Designing an antibody Fv against a DUF6950 domain-containing protein

The target, a DUF6950 domain-containing protein from Sphingomonadaceae (possibly a single domain of it): MNLLERVERTQKSIDEFFGQPFKWGEADCGILAGRHLENMGFETRLAEARRYSTELGAKRAMTALGCASMEDFIDAYGFQRIPPAMALPGDIVGFPGGSDERPWTGLGVMIDAGEHLIGFANGEVMRGPARVCTVAWRVA

The starting Fv: VH: QVQLVQSGAEVKKPGASVKVSCKASGYTFADYTIHWVRQAPGQGLEWMGYIYAKYELTKYNEKFKGKATMTSDTSASTAYMELSSLRSDDTAVYYCARGESSDRFSLGYWGQGTTVTVSS VL: DIVMTQSPSTLSASVGDRVTITCKASQSITDYLAWYQQKPGKAPKLLISDANTLQSGVPSRFSGSGSGTEFTLTISSLQPDDFATYFCQQLHDNPLTFGQGTKLEIK

Here is the predicted structure of the unmutated complex.
């Protein structure tokens, strides 16, 4: 997949999610990541995994898939972890999320040449700086 | 075997430009990043940026934007770096280097270096 | 930019000594750190990637450790061929900054 194709498929995810309000099981970072992977041409278990409506329900859904974390969720697709500095448009990225009491990795999508991502912040999908990323996966 | 061979040493006047070449062999050129690293006399290493031909992507260290222009010719398996508006503090050895793999930037293969001397 | 600070700047040692060189990052880089050796007039040579992965053809007396912000390069028994300058480089965030270097000299 060349850069133009990655940008075009990533734009589908931007169009689908940008500005969308957060709602567990309908519009959360797992759903964003899963739908983006489908837009990139990968099969996912998204329909099986989105039977929840709360944070606790989301954690139970991840546990039922055998995942202890958001990182495990992406790793399970077999994508190679890469340094955040290597992320391209369409790669999945992780950044600090949750609260001080219950921190967790937020998932997002790199949307340009390693400068910005989209992800959930302040209750909606927003554009953020790539420097916040702590982990990345090559979607290919 | 992976090999990077750079163009020869250059002596330039202030205000001139120079274009350094880096010819790669022993691998598929487009599949790996080519980085440029400079080393001023008696100084450490300074990362300048990379080119990733497969994705037609360049990344610059902000310090070198406007000074350096990185390009490539995939059909010739050659990367280029042009330095413009040369000043005496651009005097350095310039290395090209390839990432050790397609998913890591650690610089496993290096060119021999090109000395650029800028003197009035 | 992530600042990489090496210590010491210069290290004098004898053949057979165990030496350590430290590299500190201004913020976490997880384990995305490389170590290079450079001899005068030569290009750098990659020794260690991902903080602790020894490159093919590098002697087993070299080892790397650390994660997050603090990393070490260890030479367990110094040999004459090891007198050189050593650099770390972080590979987590752009720009991919180097440490300032550690010159290892014969005592």
């Amino acid at each position: 997949m060349n850069l133009l194709e990655r940008v075009e498929r990533t734009q589908k995810s931007i169009d689908e999610f940008f500005g969308q309000p957060f709602k567990w099981g309908e519009a959360d970072c797992g759903i964003l990541a899963g739908r983006h992977l489908e837009n990139m041409g990968f099969e996912t278990r998204l329909a099986e995994a989105r039977r929840y409506s709360t944070e606790l329900g989301a954690k139970r859904a991840m546990t039922a898939l055998g995942c202890a974390s958001m990182e495990d969720f992406i790793d399970a697709y077999g994508f190679q972890r890469i340094p955040p500095a290597m992320a391209l448009p369409g790669d999945i990225v992780g950044f600090p999320g949750g609260s001080d009491e219950r921190p967790w990795t937020g998932l997002g999508v790199m949307i340009d040449a390693g400068e910005h991502l989209i992800g959930f912040a302040n209750g909606e999908v927003m554009r953020g700086p790539a420097r916040v990323c702590t982990v990345a996966w090559r979607v290919a | 075997q992976v090999q990077l061979v750079q163009s020869g040493a250059e002596v330039k006047k202030p205000g001139a430009s120079v274009k350094v070449s880096c010819k790669a062999s022993g691998y598929t050129f487009a599949d790996y990043t080519i980085h440029w690293v400079r080393q001023a006399p008696g100084q450490g290493l300074e990362w300048m940026g990379y080119i990733y031909a497969k994705y037609e992507l360049t990344k610059y260290n902000e310090k070198f934007k406007g000074k350096a222009t990185m390009t490539s010719d995939t059909s010739a398996s050659t990367a280029y770096m042009e330095l413009s508006s040369l000043r005496s503090d651009d005097t350095a050895v310039y290395y090209c280097a390839r990432g050790e793999s397609s998913d890591r930037f650690s610089l496993g293969y290096w060119g021999q270096g090109t000395t650029v001397t800028v003197s009035s | 930019d992530i600042v990489m600070t090496q210590s010491p700047s210069t290290l004098s040692a004898s053949v057979g000594d165990r030496v350590t060189i430290t590299c500190k990052a201004s913020q976490s880089i997880t384990d995305y750190l490389a170590w290079y050796q450079q001899k005068p007039g030569k290009a750098p040579k990659l020794l260690i990637s991902d903080a602790n992965t020894l490159q093919s053809g590098v002697p087993s007396r070299f080892s790397g450790s650390g994660s997050g912000t603090e990393f070490t390069l260890t030479i367990s028994s110094l040999q004459p061929d090891d007198f050189a300058t050593y650099f770390c480089q972080q590979l987590h965030d752009n720009p991919l900054t180097f440490g300032q270097g550690t010159k290892l000299e014969i005592k």

The site centres on target Ile82, Pro83, Pro84, Ala85 and Met86, a nonpolar stretch where a loop enters a helix. Leu3, Leu88, the Ala113 to Glu115 loop, Arg131, Thr134 and Arg138 extend it. Binder residues are marked VH or VL and numbered sequentially along each chain; unmarked residues are the target's. All structures and binding outcomes here are predictions, untested by experiment. Each candidate is made from and compared with the running best, initially the starting Fv.

1. What happens with VH F105P and VL T30V? Result: predicted affinity increases greatly, and both replacements are carried forward. In CDR-H3, VH Phe105 lies against Ala85 and Met86, whereas the compact proline keeps only Met86. VH Tyr50 now reaches Met86 and hydrogen-bonds to the Ala85 backbone, and VH Tyr55 meets Leu3. VL Val30 gives up threonine's faint contact with Thr134. Proline may stiffen the loop and make room for its neighbours, but neither replacement is tested alone.

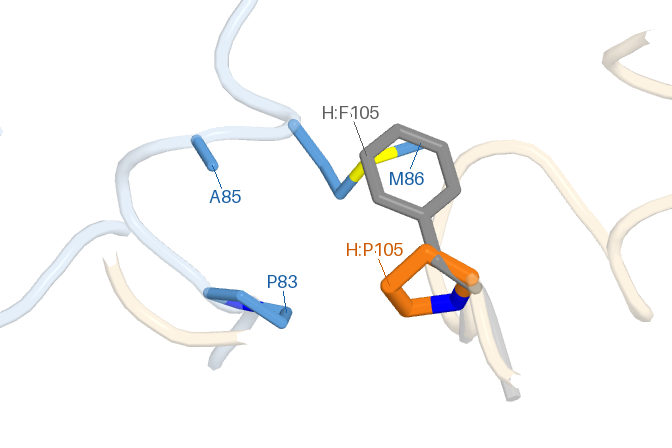
VH F105P beside Pro83, Ala85 and Met86, with the old side chain gray, the new one orange and target residues blue. In every panel, a dashed line is a polar contact in that particular model; the text goes by what most predictions agree on, which may be fewer bonds.

2. How do VH R104D and VL H92N fare? Result: predicted binding is weaker, so the running best stands. VL His92 in CDR-L3 rests against Pro84 and Thr134 and bonds to the Thr134 backbone. Asparagine retains only the main-chain bond to Ala85, which needs no particular side chain. VH Asp104 loses arginine's light contacts along Gln80 to Pro83. Losing the histidine ring plausibly contributes.

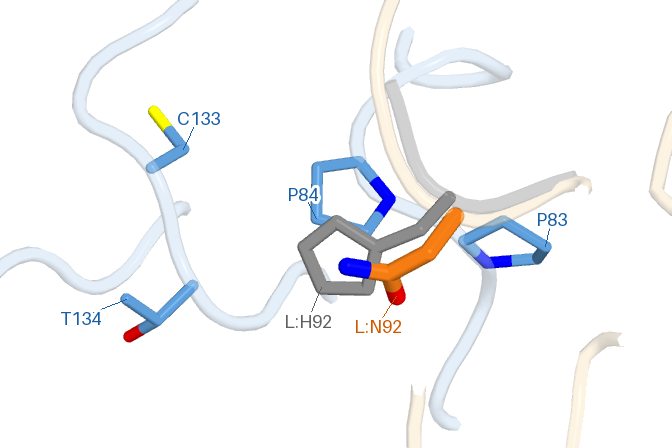
VL H92N with Pro83, Pro84, Cys133 and Thr134.

3. What follows from VH D103T and VL Y32P? Result: the pair is expected to reduce affinity sharply and is dropped. VH Asp103 forms a salt bridge with Arg138; neutral threonine stays against Ile82 but bonds to Gln80 instead. In CDR-L1, VL Tyr32 covers Ile82 and Pro83, while proline only grazes Pro83. Either the lost charge pair or the lost aromatic surface could be responsible.

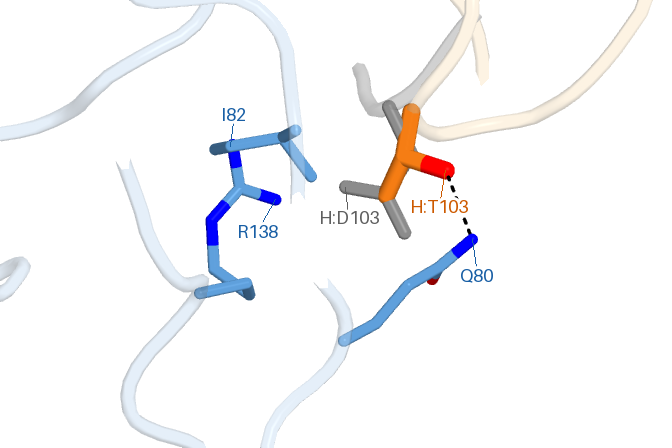
VH D103T with Gln80, Ile82 and Arg138.

4. Where do VH T33D and VL H92L leave the design? Result: this candidate is far inferior by the score and is set aside. VL Leu92 preserves the Pro84 contact and the main-chain bond to Ala85, but loses Thr134, with which its side chain cannot hydrogen-bond. VH Asp33 presses on Met86, which threonine hardly reaches, placing a charge against a nonpolar group at a likely cost. The pose also shifts, and VH Tyr50 loses its bond to Ala85.

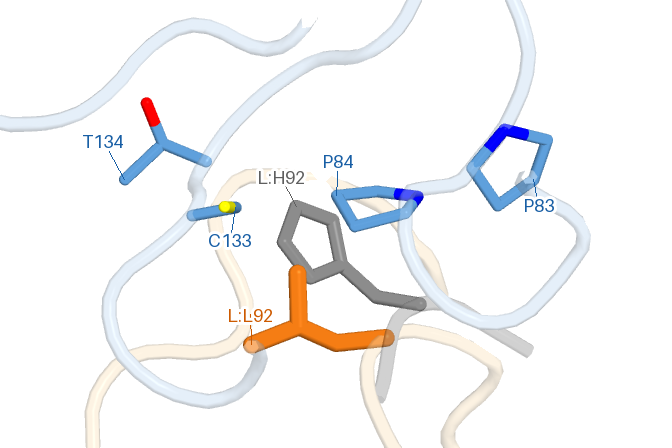
VL H92L near Pro83, Pro84, Cys133 and Thr134.

5. What about VH S102E with VL D93S? Result: predicted binding is stronger, and this becomes the running best. The hydrogen bond from VH Ser102 to Arg138 gives way to a glutamate salt bridge, alongside that of VH Asp103. VL residue 93 only skims the target as either aspartate or serine. Added negative charge near Arg138 is a reasonable explanation, though the pairing leaves the credit open.

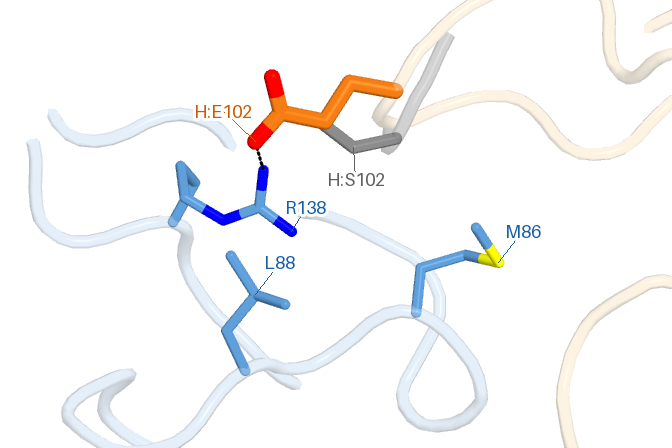
VH S102E with Met86, Leu88 and Arg138.

6. What do VH E102R and VH D103G do? Result: predicted affinity decreases steeply, and neither is kept. The salt bridges to Arg138 disappear. VH Arg102 finds no stable partner and may be repelled by the target's arginine, while VH Gly103 has no side chain to lay against Ile82. This fits a preference for acidic residues in this part of CDR-H3.

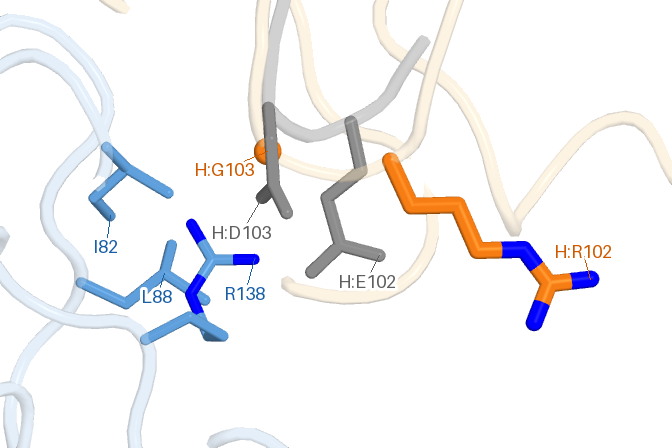
VH E102R and VH D103G with Ile82, Leu88 and Arg138.

7. How does a candidate with VH Y55T and VL Y32H compare? Result: predicted binding is much weaker, so both tyrosines stay. VH Tyr55 in CDR-H2 spans Leu3 and Leu88, but threonine reaches only Leu3. VL His32 holds Pro83 yet releases Ile82, and VL His92 loses its bond to Thr134. The smaller side chains probably bury too little hydrophobic surface.

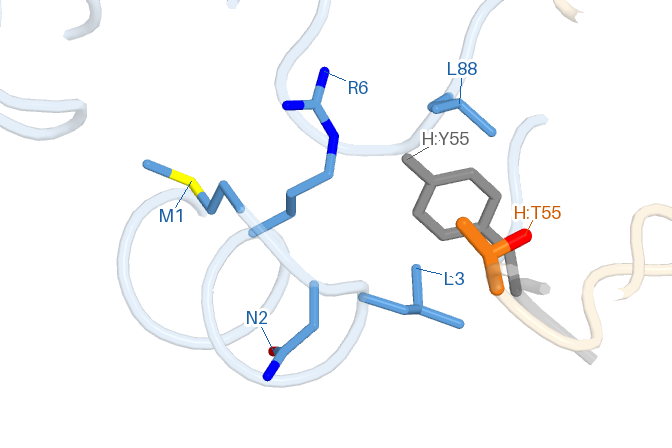
VH Y55T with Leu3, Arg6 and Leu88.

8. What comes of VH T58V and VL L91Y? Result: together they are expected to enhance affinity, and both join the running best. VL Leu91 scarcely reaches Pro83, whereas tyrosine settles against it, as aromatic rings often do with proline. VH Val58 loses a marginal contact with Glu115. The pose shifts: VH Lys59 trades backbone bonds at Ala85 and Ala87 for a backbone bond at Ala113 and a salt bridge with Glu115, and VH Leu57 meets Leu3. The benefit may come from the ring, the repositioning or both.

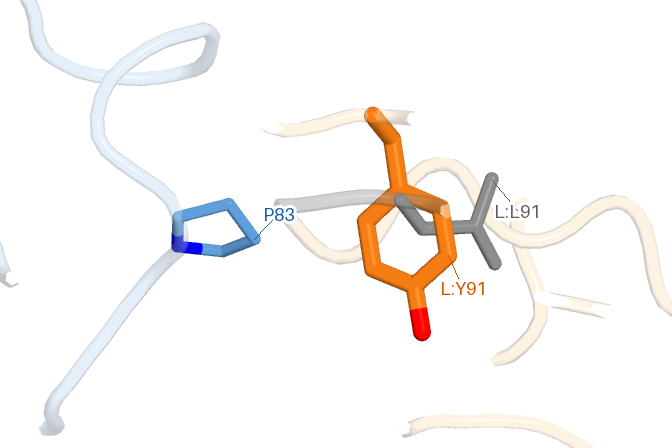
VL L91Y beside Pro83.

9. What is the effect of VL N94D and VL L96Q? Result: predicted affinity decreases greatly, leaving the running best unchanged. VL Asn94 hydrogen-bonds to the backbone at Ala85 and Gly114. Aspartate still touches Ala85 but loses those bonds, perhaps because it lacks the amide's hydrogen donor. VL Gln96 gives up leucine's slight contact with Ala85, and VH Lys59 loses its links to Ala113 and Glu115.

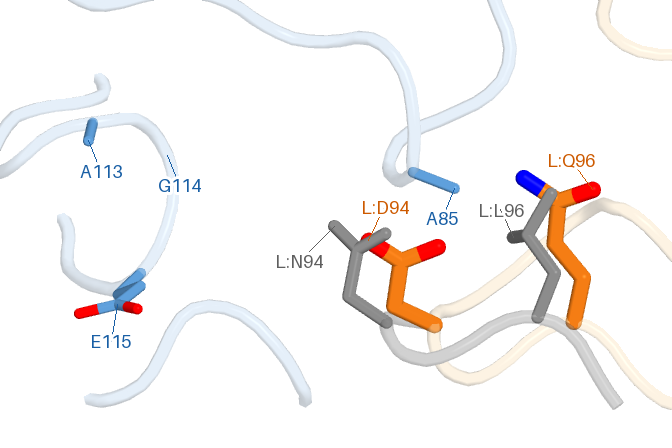
VL N94D and VL L96Q with Ala85, Ala113, Gly114 and Glu115.

10. How does the design respond to VH Y52G and VL Y32S? Result: it is far inferior by the score, and both are discarded. In the current pose, VL Tyr32 lies across Pro83, Pro84 and Thr134 and bonds to the Thr134 backbone; serine merely brushes Pro83. VH Tyr52 has only a glancing contact with Arg138 to lose, although glycine could also loosen CDR-H2.

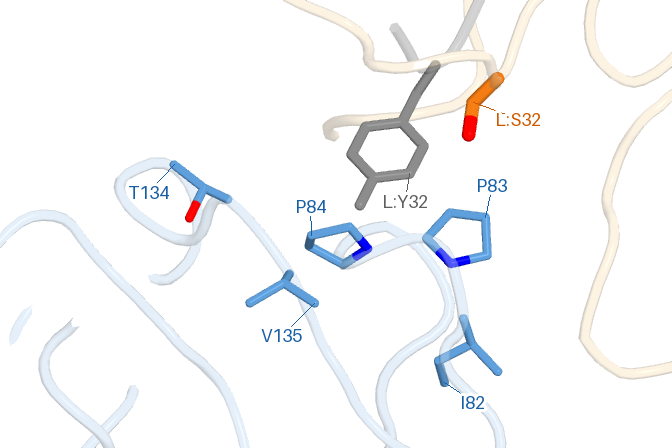
VL Y32S with Ile82, Pro83, Pro84 and Thr134.

11. What if the replacements are VH Y50K and VL V30I? Result: predicted binding is far weaker, and the pair is not retained. VH Tyr50 sits against Met86, while lysine instead bonds to the Ala85 backbone. VL residue 30 contacts Thr134 as either valine or isoleucine. Although VH Tyr52 gains contacts with Met86 and Leu88, VH Leu57 and VH Lys59 lose theirs with Ala113. A charge may be a poor substitute for a ring beside methionine.

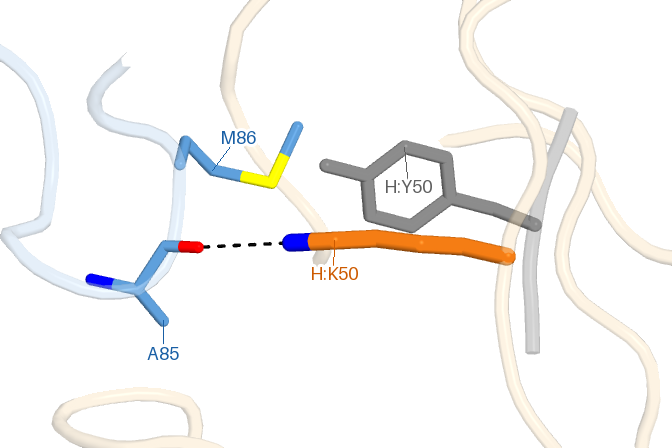
VH Y50K beside Ala85 and Met86.

12. How do VL S93Y and VL N94F perform? Result: they are expected to reduce affinity and are left behind. VL Phe94 remains against Ala85, but its ring cannot reproduce asparagine's bonds to Ala85 and Gly114. VL Tyr93, despite its size, makes only fleeting contacts, as serine does. The extra bulk apparently fails to repay the lost hydrogen bonding.

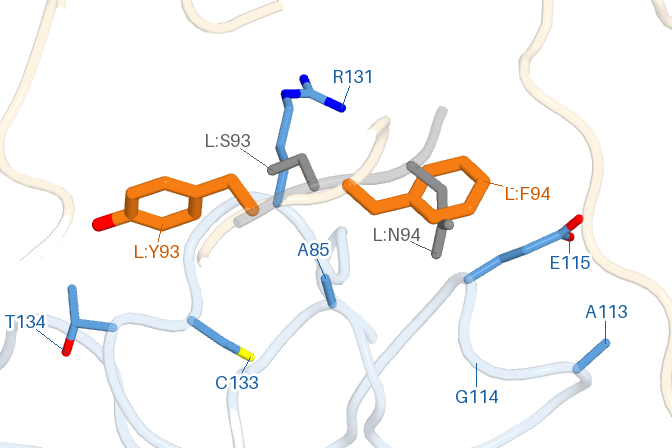
VL S93Y and VL N94F with Ala85, Gly114, Arg131 and Thr134.

13. What does pairing VH Y52F with VL H92L bring? Result: predicted affinity decreases, and the running best holds. VL His92 in this pose contacts Arg131 and bonds to the Cys133 backbone. Leucine loses these while keeping Pro84 and Ala85, again suggesting that the polar ring matters. VH residue 52 stays peripheral. The Glu115 salt bridge passes from VH Lys59 to VH Lys65.

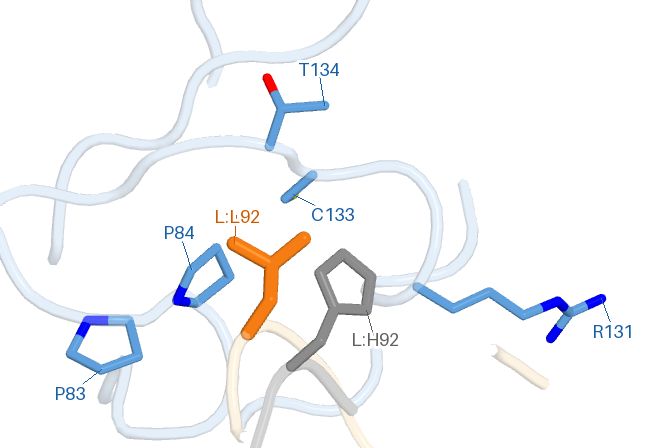
VL H92L with Pro84, Arg131, Cys133 and Thr134.

14. Where does a candidate with VL Q27N and VL Y91V rank? Result: it is inferior by the score and goes no further. Both side chains shorten: VL Asn27 loses glutamine's contact with Arg131, and VL Val91 hardly reaches Pro83. The pose shifts, with VH Lys59 leaving Ala113 and Glu115 for Ala85 and Ala87. This reverses much of the rearrangement in candidate 8, suggesting that VL Tyr91 helps support that pose.

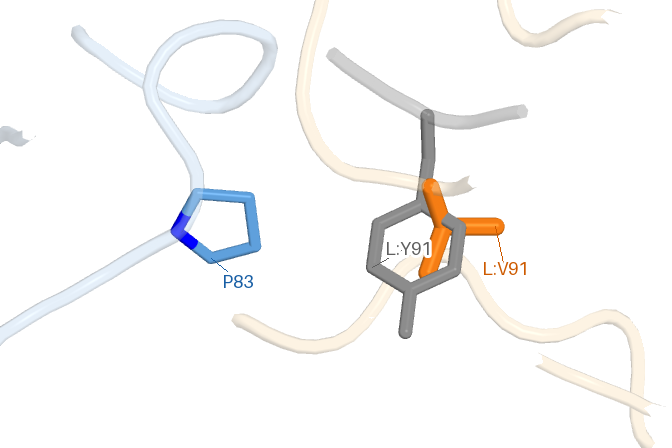
VL Y91V beside Pro83.

15. What happens with VH P105L and VL Y91S? Result: predicted binding is weaker, and neither is adopted. VH Leu105 adds Pro83 and Ala85 to proline's contact with Met86, but VL Ser91 only skims Pro83, where tyrosine sits firmly. VH Tyr50 loses Met86, and VH Lys59 loses its salt bridge. Like phenylalanine, leucine at VH 105 may touch more of the target at its neighbours' expense.

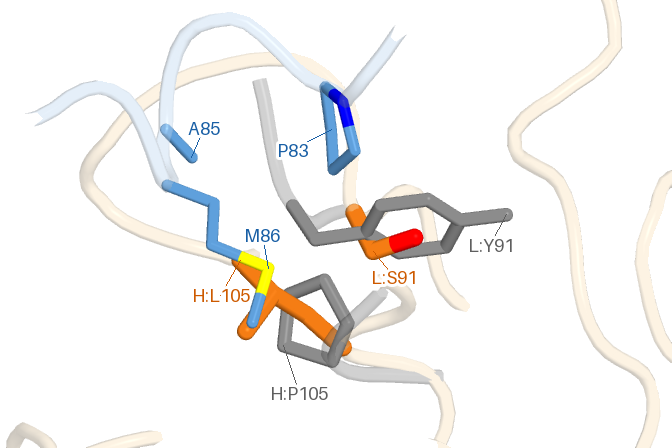
VH P105L and VL Y91S with Pro83, Ala85 and Met86.

The best design overall is candidate 8, with far stronger predicted binding than the start. It carries T58V, S102E and F105P in VH, and T30V, L91Y and D93S in VL.

Its sequence: VH: QVQLVQSGAEVKKPGASVKVSCKASGYTFADYTIHWVRQAPGQGLEWMGYIYAKYELVKYNEKFKGKATMTSDTSASTAYMELSSLRSDDTAVYYCARGESEDRPSLGYWGQGTTVTVSS VL: DIVMTQSPSTLSASVGDRVTITCKASQSIVDYLAWYQQKPGKAPKLLISDANTLQSGVPSRFSGSGSGTEFTLTISSLQPDDFATYFCQQYHSNPLTFGQGTKLEIK

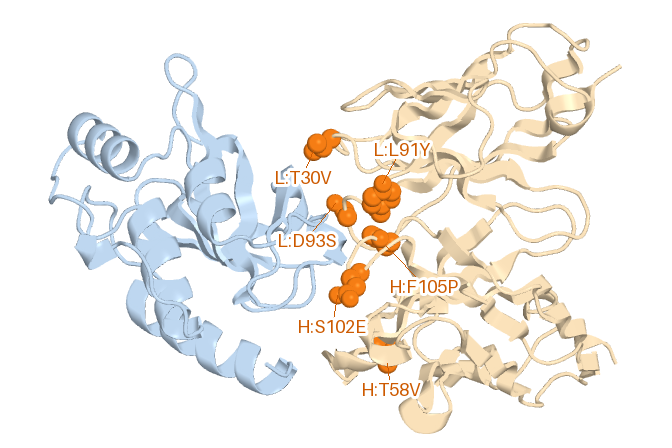
The final complex, with the target pale blue, the binder pale orange and side chains that differ from the start as orange spheres.

Because the replacements come in pairs, preferences at single positions are inferences. The predictions favor aromatic cover for the target's nonpolar surface: VL Tyr32 over Pro83 and Pro84, VL Tyr91 on Pro83, VH Tyr50 on Met86 and VH Tyr55 on Leu88. Compact VH Pro105 at Met86 and VH Leu57 at Leu3 add to this packing.

Around it, they favor side chains that hydrogen-bond to the target's backbone, namely VL His92 at Cys133 or Thr134 and VL Asn94 at Ala85 and Gly114. They also favor complementary charges, with VH Lys59 at Glu115 and an acidic CDR-H3 facing Arg138. VH Asp103 holds that salt bridge in the final model, where VH Glu102 is no longer a main contact.

The changes to avoid, by these predictions, are shrinking the interface tyrosines, putting charges beside Met86, removing or reversing the negative charge near Arg138, and giving up the side-chain hydrogen bonds at VL 92 and VL 94.